# Fitting a nanobody to an IrrE-like domain

A surface that mixes oily, polar and charged side chains poses an awkward problem: a binder must cover the greasy patches without stranding polar groups away from water. Here that surface belongs to an IrrE N-terminal-like domain-containing protein from Limosilactobacillus, and the binder is a nanobody. All structures, and all verdicts on whether a change helps binding, are computed rather than measured.

Target sequence: MDVHNIVKQLNISVHYIDMEKPGYATISADKQLKFVFVSNRYPARVQKVTLIHELEHIAKQSGQTALYNATVSARLKMESEINRCVVYELVDDYIKHTGIEPENINYVDFMQLNYISSDYELVVKKTIKNYK

Starting nanobody: QVQLQESGGGLVQAGGSLRLSCAASGTLSGLNLMGWYRQAPGKERELVASIFTTGRINYADSVKGRFTISRDNAKNTVYLQMNSLKPEDTAVYYCAVVQRRTGPTPGYYKYWGQGTQVTVSS

This is the structural model for those sequences.
Amino acid sequence: MDVHNIVKQLNISVHYIDMEKPGYATISADKQLKFVFVSNRYPARVQKVTLIHELEHIAKQSGQTALYNATVSARLKMESEINRCVVYELVDDYIKHTGIEPENINYVDFMQLNYISSDYELVVKKTIKNYK
Amino acid sequence: QVQLQESGGGLVQAGGSLRLSCAASGTLSGLNLMGWYRQAPGKERELVASIFTTGRINYADSVKGRFTISRDNAKNTVYLQMNSLKPEDTAVYYCAVVQRRTGPTPGYYKYWGQGTQVTVSS
Repeated sequence: MDVHNIVKQLNISVHYIDMEKPGYATISADKQLKFVFVSNRYPARVQKVTLIHELEHIAKQSGQTALYNATVSARLKMESEINRCVVYELVDDYIKHTGIEPENINYVDFMQLNYISSDYELVVKKTIKNYK
Repeated sequence: QVQLQESGGGLVQAGGSLRLSCAASGTLSGLNLMGWYRQAPGKERELVASIFTTGRINYADSVKGRFTISRDNAKNTVYLQMNSLKPEDTAVYYCAVVQRRTGPTPGYYKYWGQGTQVTVSS
């Protein structure tokens, strides 16, 4: 289930506005009107993370367990994808600064130099293997 | 913040040998990569050989079997033994150190020496 479907099922109005706070949500007292406001001052990836965190808050309050679980799953998937992008940028910078060809990169050296947790070993190996 | 001093370049006949040295001073991290890069006229600078503080080595394919890199971590000094030199090895050889930036900004610091000329005559 993607973010757009979650917004639809929670019956949320999403608004992108110019504000300092990254986002907030408000729910009417009768719970019929639900709003999420996301600041357009931040990069697109920050806006996406902000939105899913506000949706999770509303989904938790809704009492709909299946929809809450789907929202948590979507957040974890999105956070995993953002982490993959960060690892890719680090690999790209490593190649540019060292001149080591991708097929010759030792993932242990890469992870140690960048202080990357062993939890990301598989993401790192895959990112190096697929580097273009 | 890191300063590099190369030595050992010069003119040599094909088939000959040279030994390059590079001493690093300043603030080095406990885990860093030292290496040699070369740039021939009209060409891009390329990796020749590199060695981590852990001892792990990388060579360019064009120099494997002919060049040997080593380092002395206590002296922060890297060495390149170049044997069986060919005219195509003619270039300016630069020492470099690559280490991770400290602080919140991701990335690397890369420091270069001034370079030392290696000329291999036929």

Residues are numbered sequentially along each chain, without an antibody numbering scheme. Changes always belong to the nanobody, whose binding loops are CDR1, CDR2 and CDR3. Each variant is compared with the reference, the best design so far. The first reference is the starting nanobody, which the modelling cannot place reliably on the target.

## The three binding loops

What happens with L33F+K110L, in CDR1 and CDR3? Predicted binding is weaker. One change adds an aromatic ring and the other removes a positive charge, but the variant has no dependable placement either, and the two effects cannot be separated.

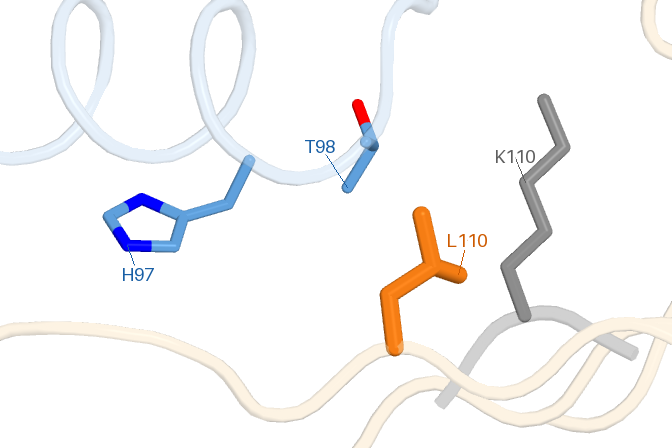
K110L near target H97 and T98, with the old side chain gray, the new one orange and target residues blue. Dashes in these pictures mark polar contacts in a single prediction; only those that persist from model to model count as bonds in the text.

How does L33S fare on its own? It underperforms in silico. Serine replaces a hydrophobic side chain with a small polar one, which may remove useful surface, though there is no trustworthy complex to check this against.

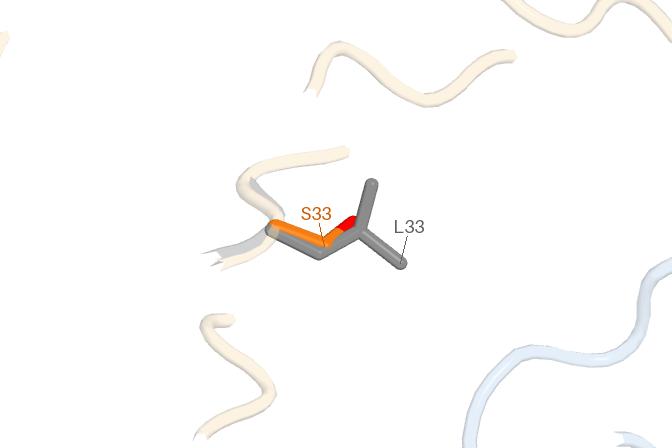
An overlay of L33S, with no target residue close enough to draw.

What does R100L do in CDR3? It is expected to reduce affinity. A long, charged side chain becomes shorter and oily, and how the nanobody sits on the target remains unresolved.

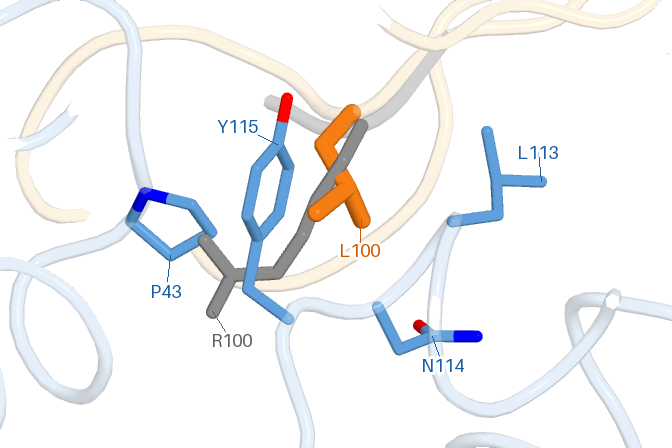
An overlay of R100L near target P43, L113, N114 and Y115.

What about K110Y, further along that loop? The predicted effect is negative. Both variants that replace this lysine have lost ground, hinting that its charge or flexibility is useful, but no reliable contacts are available to say why.

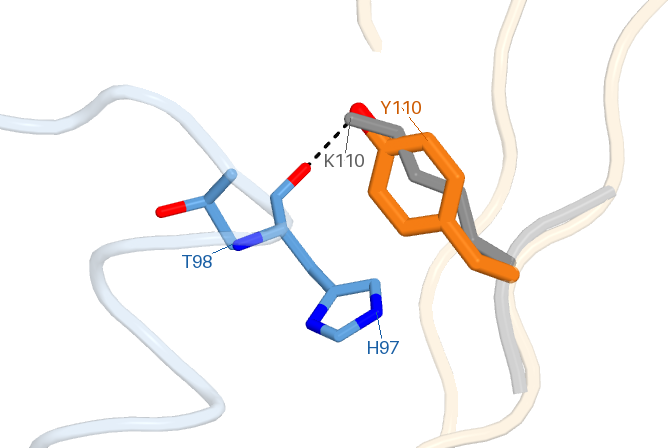
An overlay of K110Y near target H97 and T98.

How does the CDR3 pair V98E+Y108L compare? Predicted binding is weaker. The variant gains an acid and loses an aromatic ring, still without a settled position on the target. Neither change can be blamed individually.

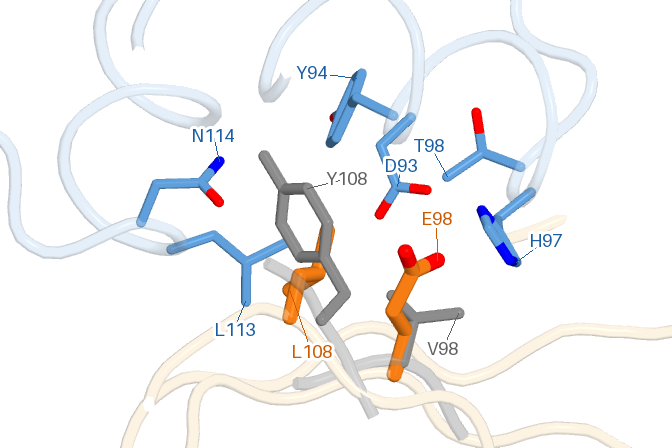
An overlay of V98E+Y108L near target D93, Y94, H97 and T98.

Does F52Y, in CDR2, make a difference? It underperforms in silico. The added hydroxyl could be costly if buried without a partner, but with the complex uncertain, that is only a guess. The starting nanobody remains the reference.

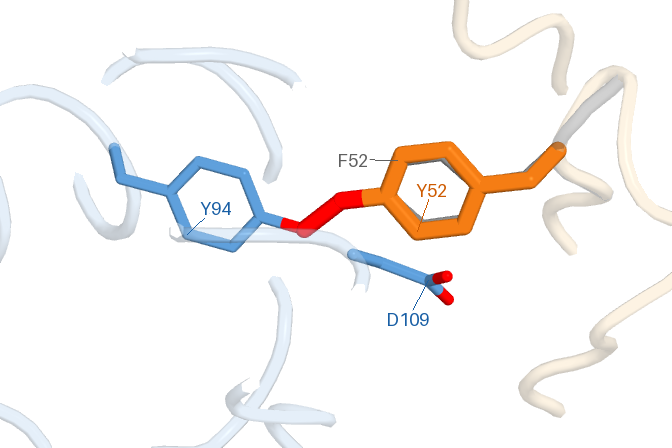
An overlay of F52Y near target Y94 and D109.

## CDR1 and its surroundings

What comes of L31I, which swaps leucine for its isomer? It is expected to enhance affinity, and it becomes the reference. The nanobody now adopts a credible position, with I31 resting against target Q112, L113 and Y115 and its backbone hydrogen-bonding to Y115. Isoleucine branches closer to the backbone than leucine does, which may steady the loop in a shape that suits this patch.

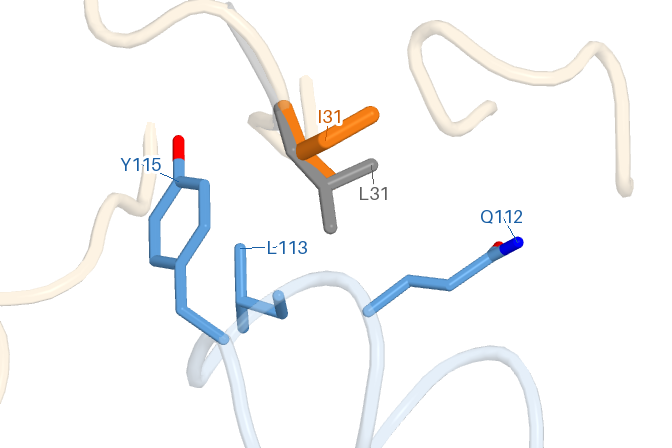
An overlay of L31I near target Q112, L113 and Y115.

What follows from S29I+G30F, just next door? Predicted binding is much weaker. The original serine and glycine only graze target Y115, and with the larger pair the complex loses its defined arrangement. Crowding or the loss of glycine's backbone freedom could be responsible, though the changes are not tested separately.

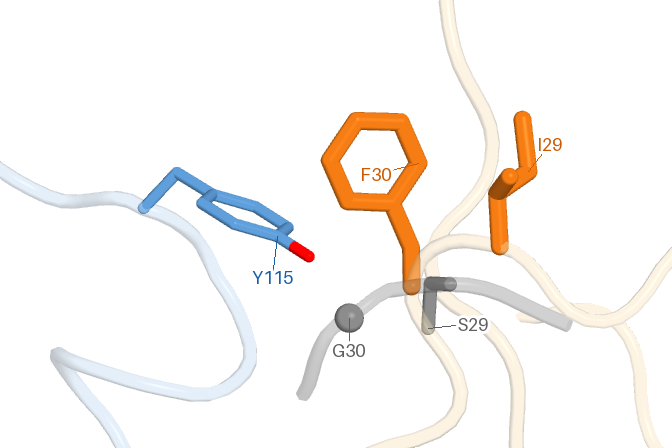
An overlay of S29I+G30F near target Y115.

## CDR3 and the target's helices

How does Y108F affect the fit? The predicted effect is negative. In the reference, nanobody Y108 lies against target L90, D93, Y94, H97, L113 and N114, hydrogen-bonding to N114 and the backbone of L90. Phenylalanine keeps the ring but drops the hydroxyl, and the placement becomes unreliable. A ring this large may need polar anchoring to sit well here.

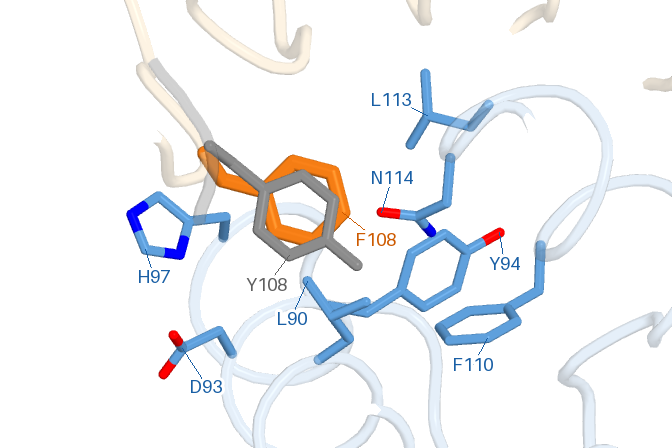
An overlay of Y108F among target L90, D93, Y94, H97 and N114.

And Y108L at the same position? It outperforms the reference in silico by a wide margin and takes its place. Leucine gives up the tyrosine's hydrogen bonds but still nestles against target Y94, H97, L113 and N114, and its backbone now bonds to H97. Nanobody P106 also leaves target V86 and L90. A compact hydrophobic side chain may let the loop settle better, even with less contact.

This change fared poorly earlier, when paired with V98E and lacking I31. Either difference could account for the reversal.

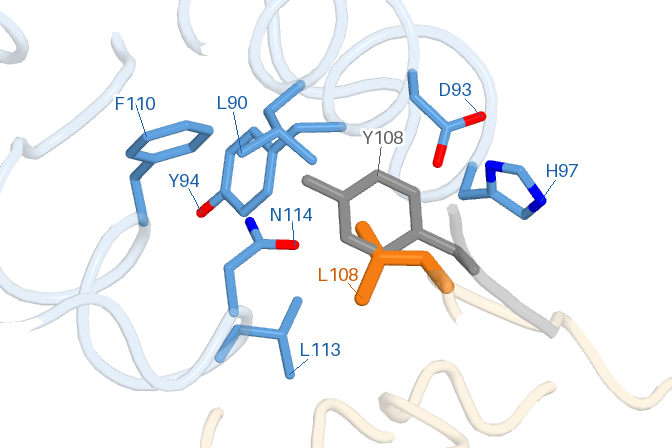
Y108L among target L90, D93, Y94, H97, L113 and N114.

Where does L108P lead? It is expected to reduce affinity sharply. The model no longer settles on a complex, so leucine's packing and its backbone bond to target H97 have no clear replacement. Proline restricts the backbone and lacks an amide hydrogen, and either property could disrupt this stretch of CDR3.

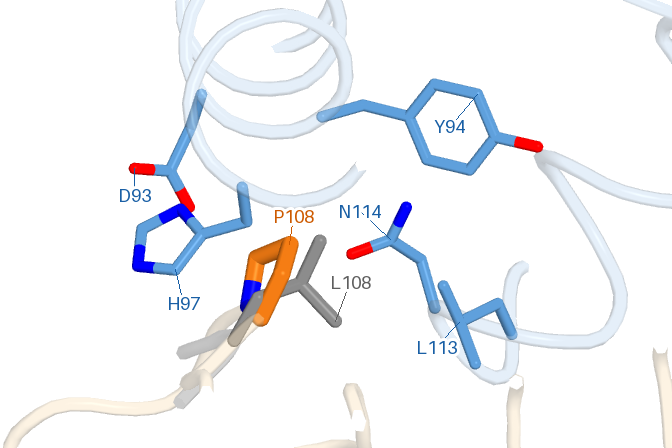
An overlay of L108P near target D93, Y94, H97, L113 and N114.

What is the result of R100I? Predicted binding is far weaker. Nanobody R100 leans on target N114 and Y115, and isoleucine keeps both neighbors while adding target P43, so the contacts do not explain the drop. Together with R100L, it suggests that arginine's reach or polar tip suits this spot better than a purely oily side chain.

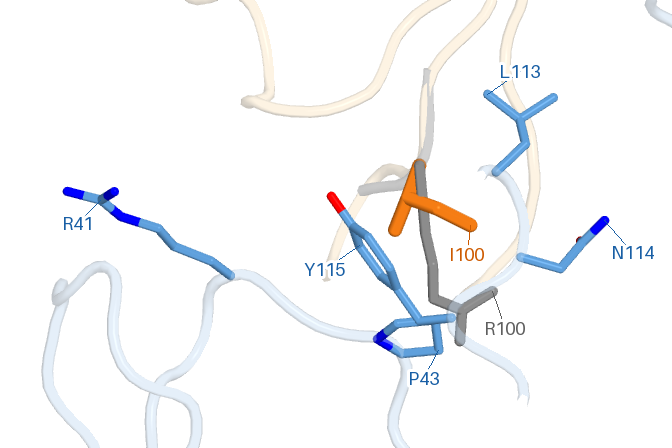
An overlay of R100I near target P43, N114 and Y115.

## Across the loops, from target helices to Y115

How does I31T+R56M, spanning CDR1 and CDR2, perform? It underperforms badly in silico. Threonine still touches target Q112, L113 and Y115 but loses the backbone bond to Y115. Methionine stays against target D109 without arginine's salt bridge or its contact with target N106.

Elsewhere, nanobody F52 reaches target Y94 and nanobody R100 bonds to target N114, which nanobody L108 leaves. A polar group in a greasy patch and an oily group beside an acid are both plausible costs, but their shares are unknown.

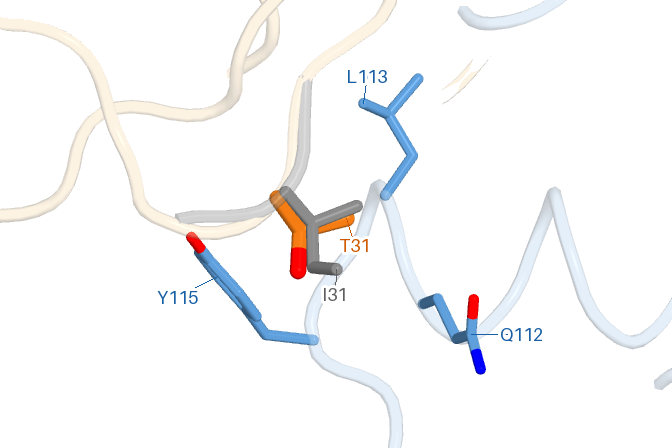
I31T beside target Q112, L113 and Y115.

What does L33H bring to CDR1? The predicted effect is negative. Histidine touches target T98 just as leucine does. Nanobody V98 also meets that threonine, and target N114 again trades its contact with nanobody L108 for a bond to nanobody R100. These shifts give no clear cause, though every variant replacing leucine here has done worse, suggesting that its shape and oiliness both count.

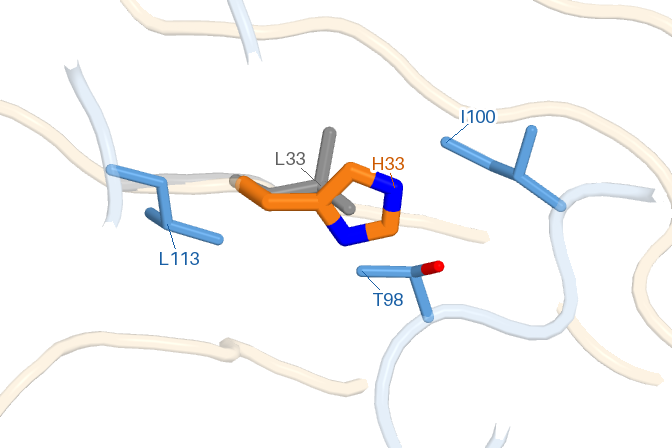
L33H near target T98, I100 and L113.

What about I31P+T54S, in CDR1 and CDR2? Predicted binding is essentially unchanged, and the reference stays. Proline keeps target Q112 and Y115 but loses L113 and the backbone bond. Serine hydrogen-bonds to target D109, which threonine only brushed, along with Q112. Nanobody F52 moves from target L113 to Y94, and the same exchange at target N114 recurs. Gains may offset losses, or both changes may simply be tolerated.

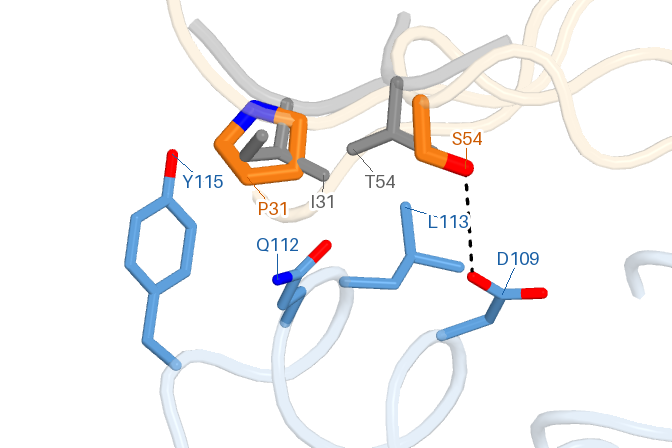
I31P+T54S near target D109, Q112, L113 and Y115.

How does R56S+P106L, in CDR2 and CDR3, turn out? It is expected to enhance affinity and becomes the reference. Serine replaces arginine's salt bridge to target D109 with a hydrogen bond and no longer touches target N106. Leucine lightly meets target V86 and L90, where proline had no steady partner.

Nanobody F52 gains target Y94, while nanobody L108 leaves target N114 and adds a backbone bond to target D93. Removing proline might let CDR3 relax against the helix, and a short polar group might be enough for the aspartate. Neither change can claim the credit alone, but the modelled interface does not need the salt bridge.

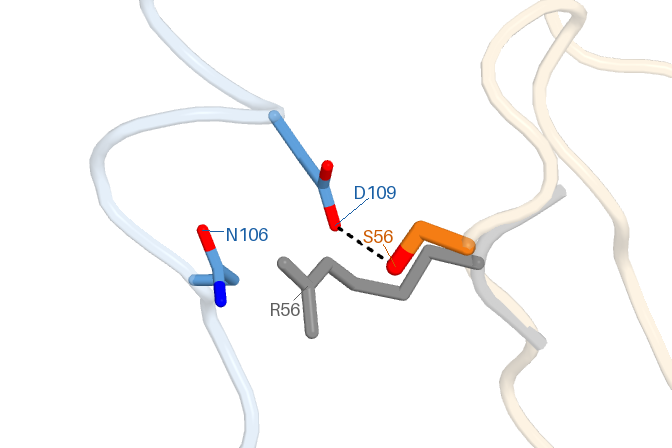
R56S beside target N106 and D109.

What happens with R100W in CDR3? Predicted binding is much weaker. Tryptophan retains arginine's contacts with target N114 and Y115 and adds target P43, while nanobody T102 reaches target R41. Meanwhile, nanobody I31 loses both its packing and its backbone bond with target Y115. The bulky ring may pull the interface away from that anchor, and it is another hydrophobic residue that fails to stand in for arginine.

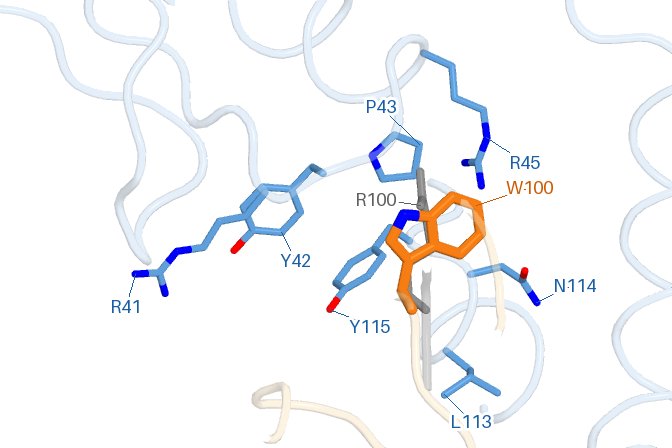
An overlay of R100W near target R41, P43, N114 and Y115.

## The whole interface

The best design carries L31I+R56S+P106L+Y108L. Its predicted binding is far stronger than that of the starting nanobody, although the modelled interface is only moderately certain.

Final nanobody: QVQLQESGGGLVQAGGSLRLSCAASGTLSGINLMGWYRQAPGKERELVASIFTTGSINYADSVKGRFTISRDNAKNTVYLQMNSLKPEDTAVYYCAVVQRRTGPTLGLYKYWGQGTQVTVSS

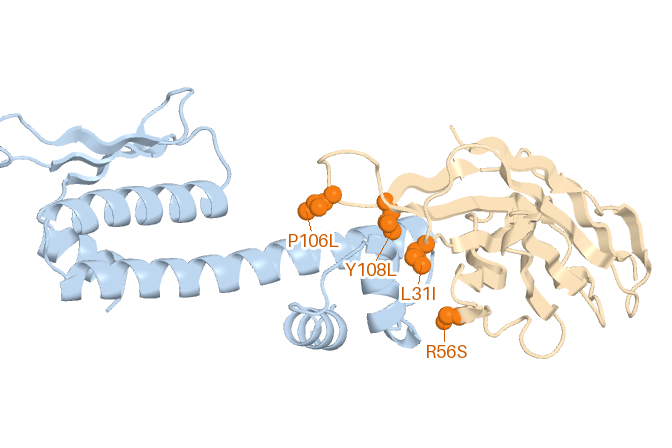
The final complex, with the target pale blue, the nanobody pale orange and side chains that differ from the start shown as orange spheres.

The predictions favor compact hydrophobic side chains at two anchors. Nanobody L108 packs against target Y94, H97 and L113, with backbone bonds to target D93 and H97. Nanobody I31 covers target Q112, L113 and Y115, and both its backbone and that of nanobody G30 bond to Y115.

Around these anchors, the models favor keeping nanobody F52 against target Y94, I100, D109 and L113, and nanobody L33 on target T98. The framework contributes too, with nanobody Y37 at target T98 and nanobody L47 at target G99 and I100. The polar positions appear to suit long, basic side chains, with nanobody R100 beside target N114 and Y115 and nanobody K110 at target H97. A small hydrogen-bonding residue serves at target D109, as nanobody S56 does in combination with P106L.

The predictions argue against hydrophobic replacements at nanobody position 100, proline or phenylalanine at 108, and enlarging 29 and 30 together. On this target, they favor side chains that fit and leave backbone hydrogen bonds available over ones that merely touch more surface.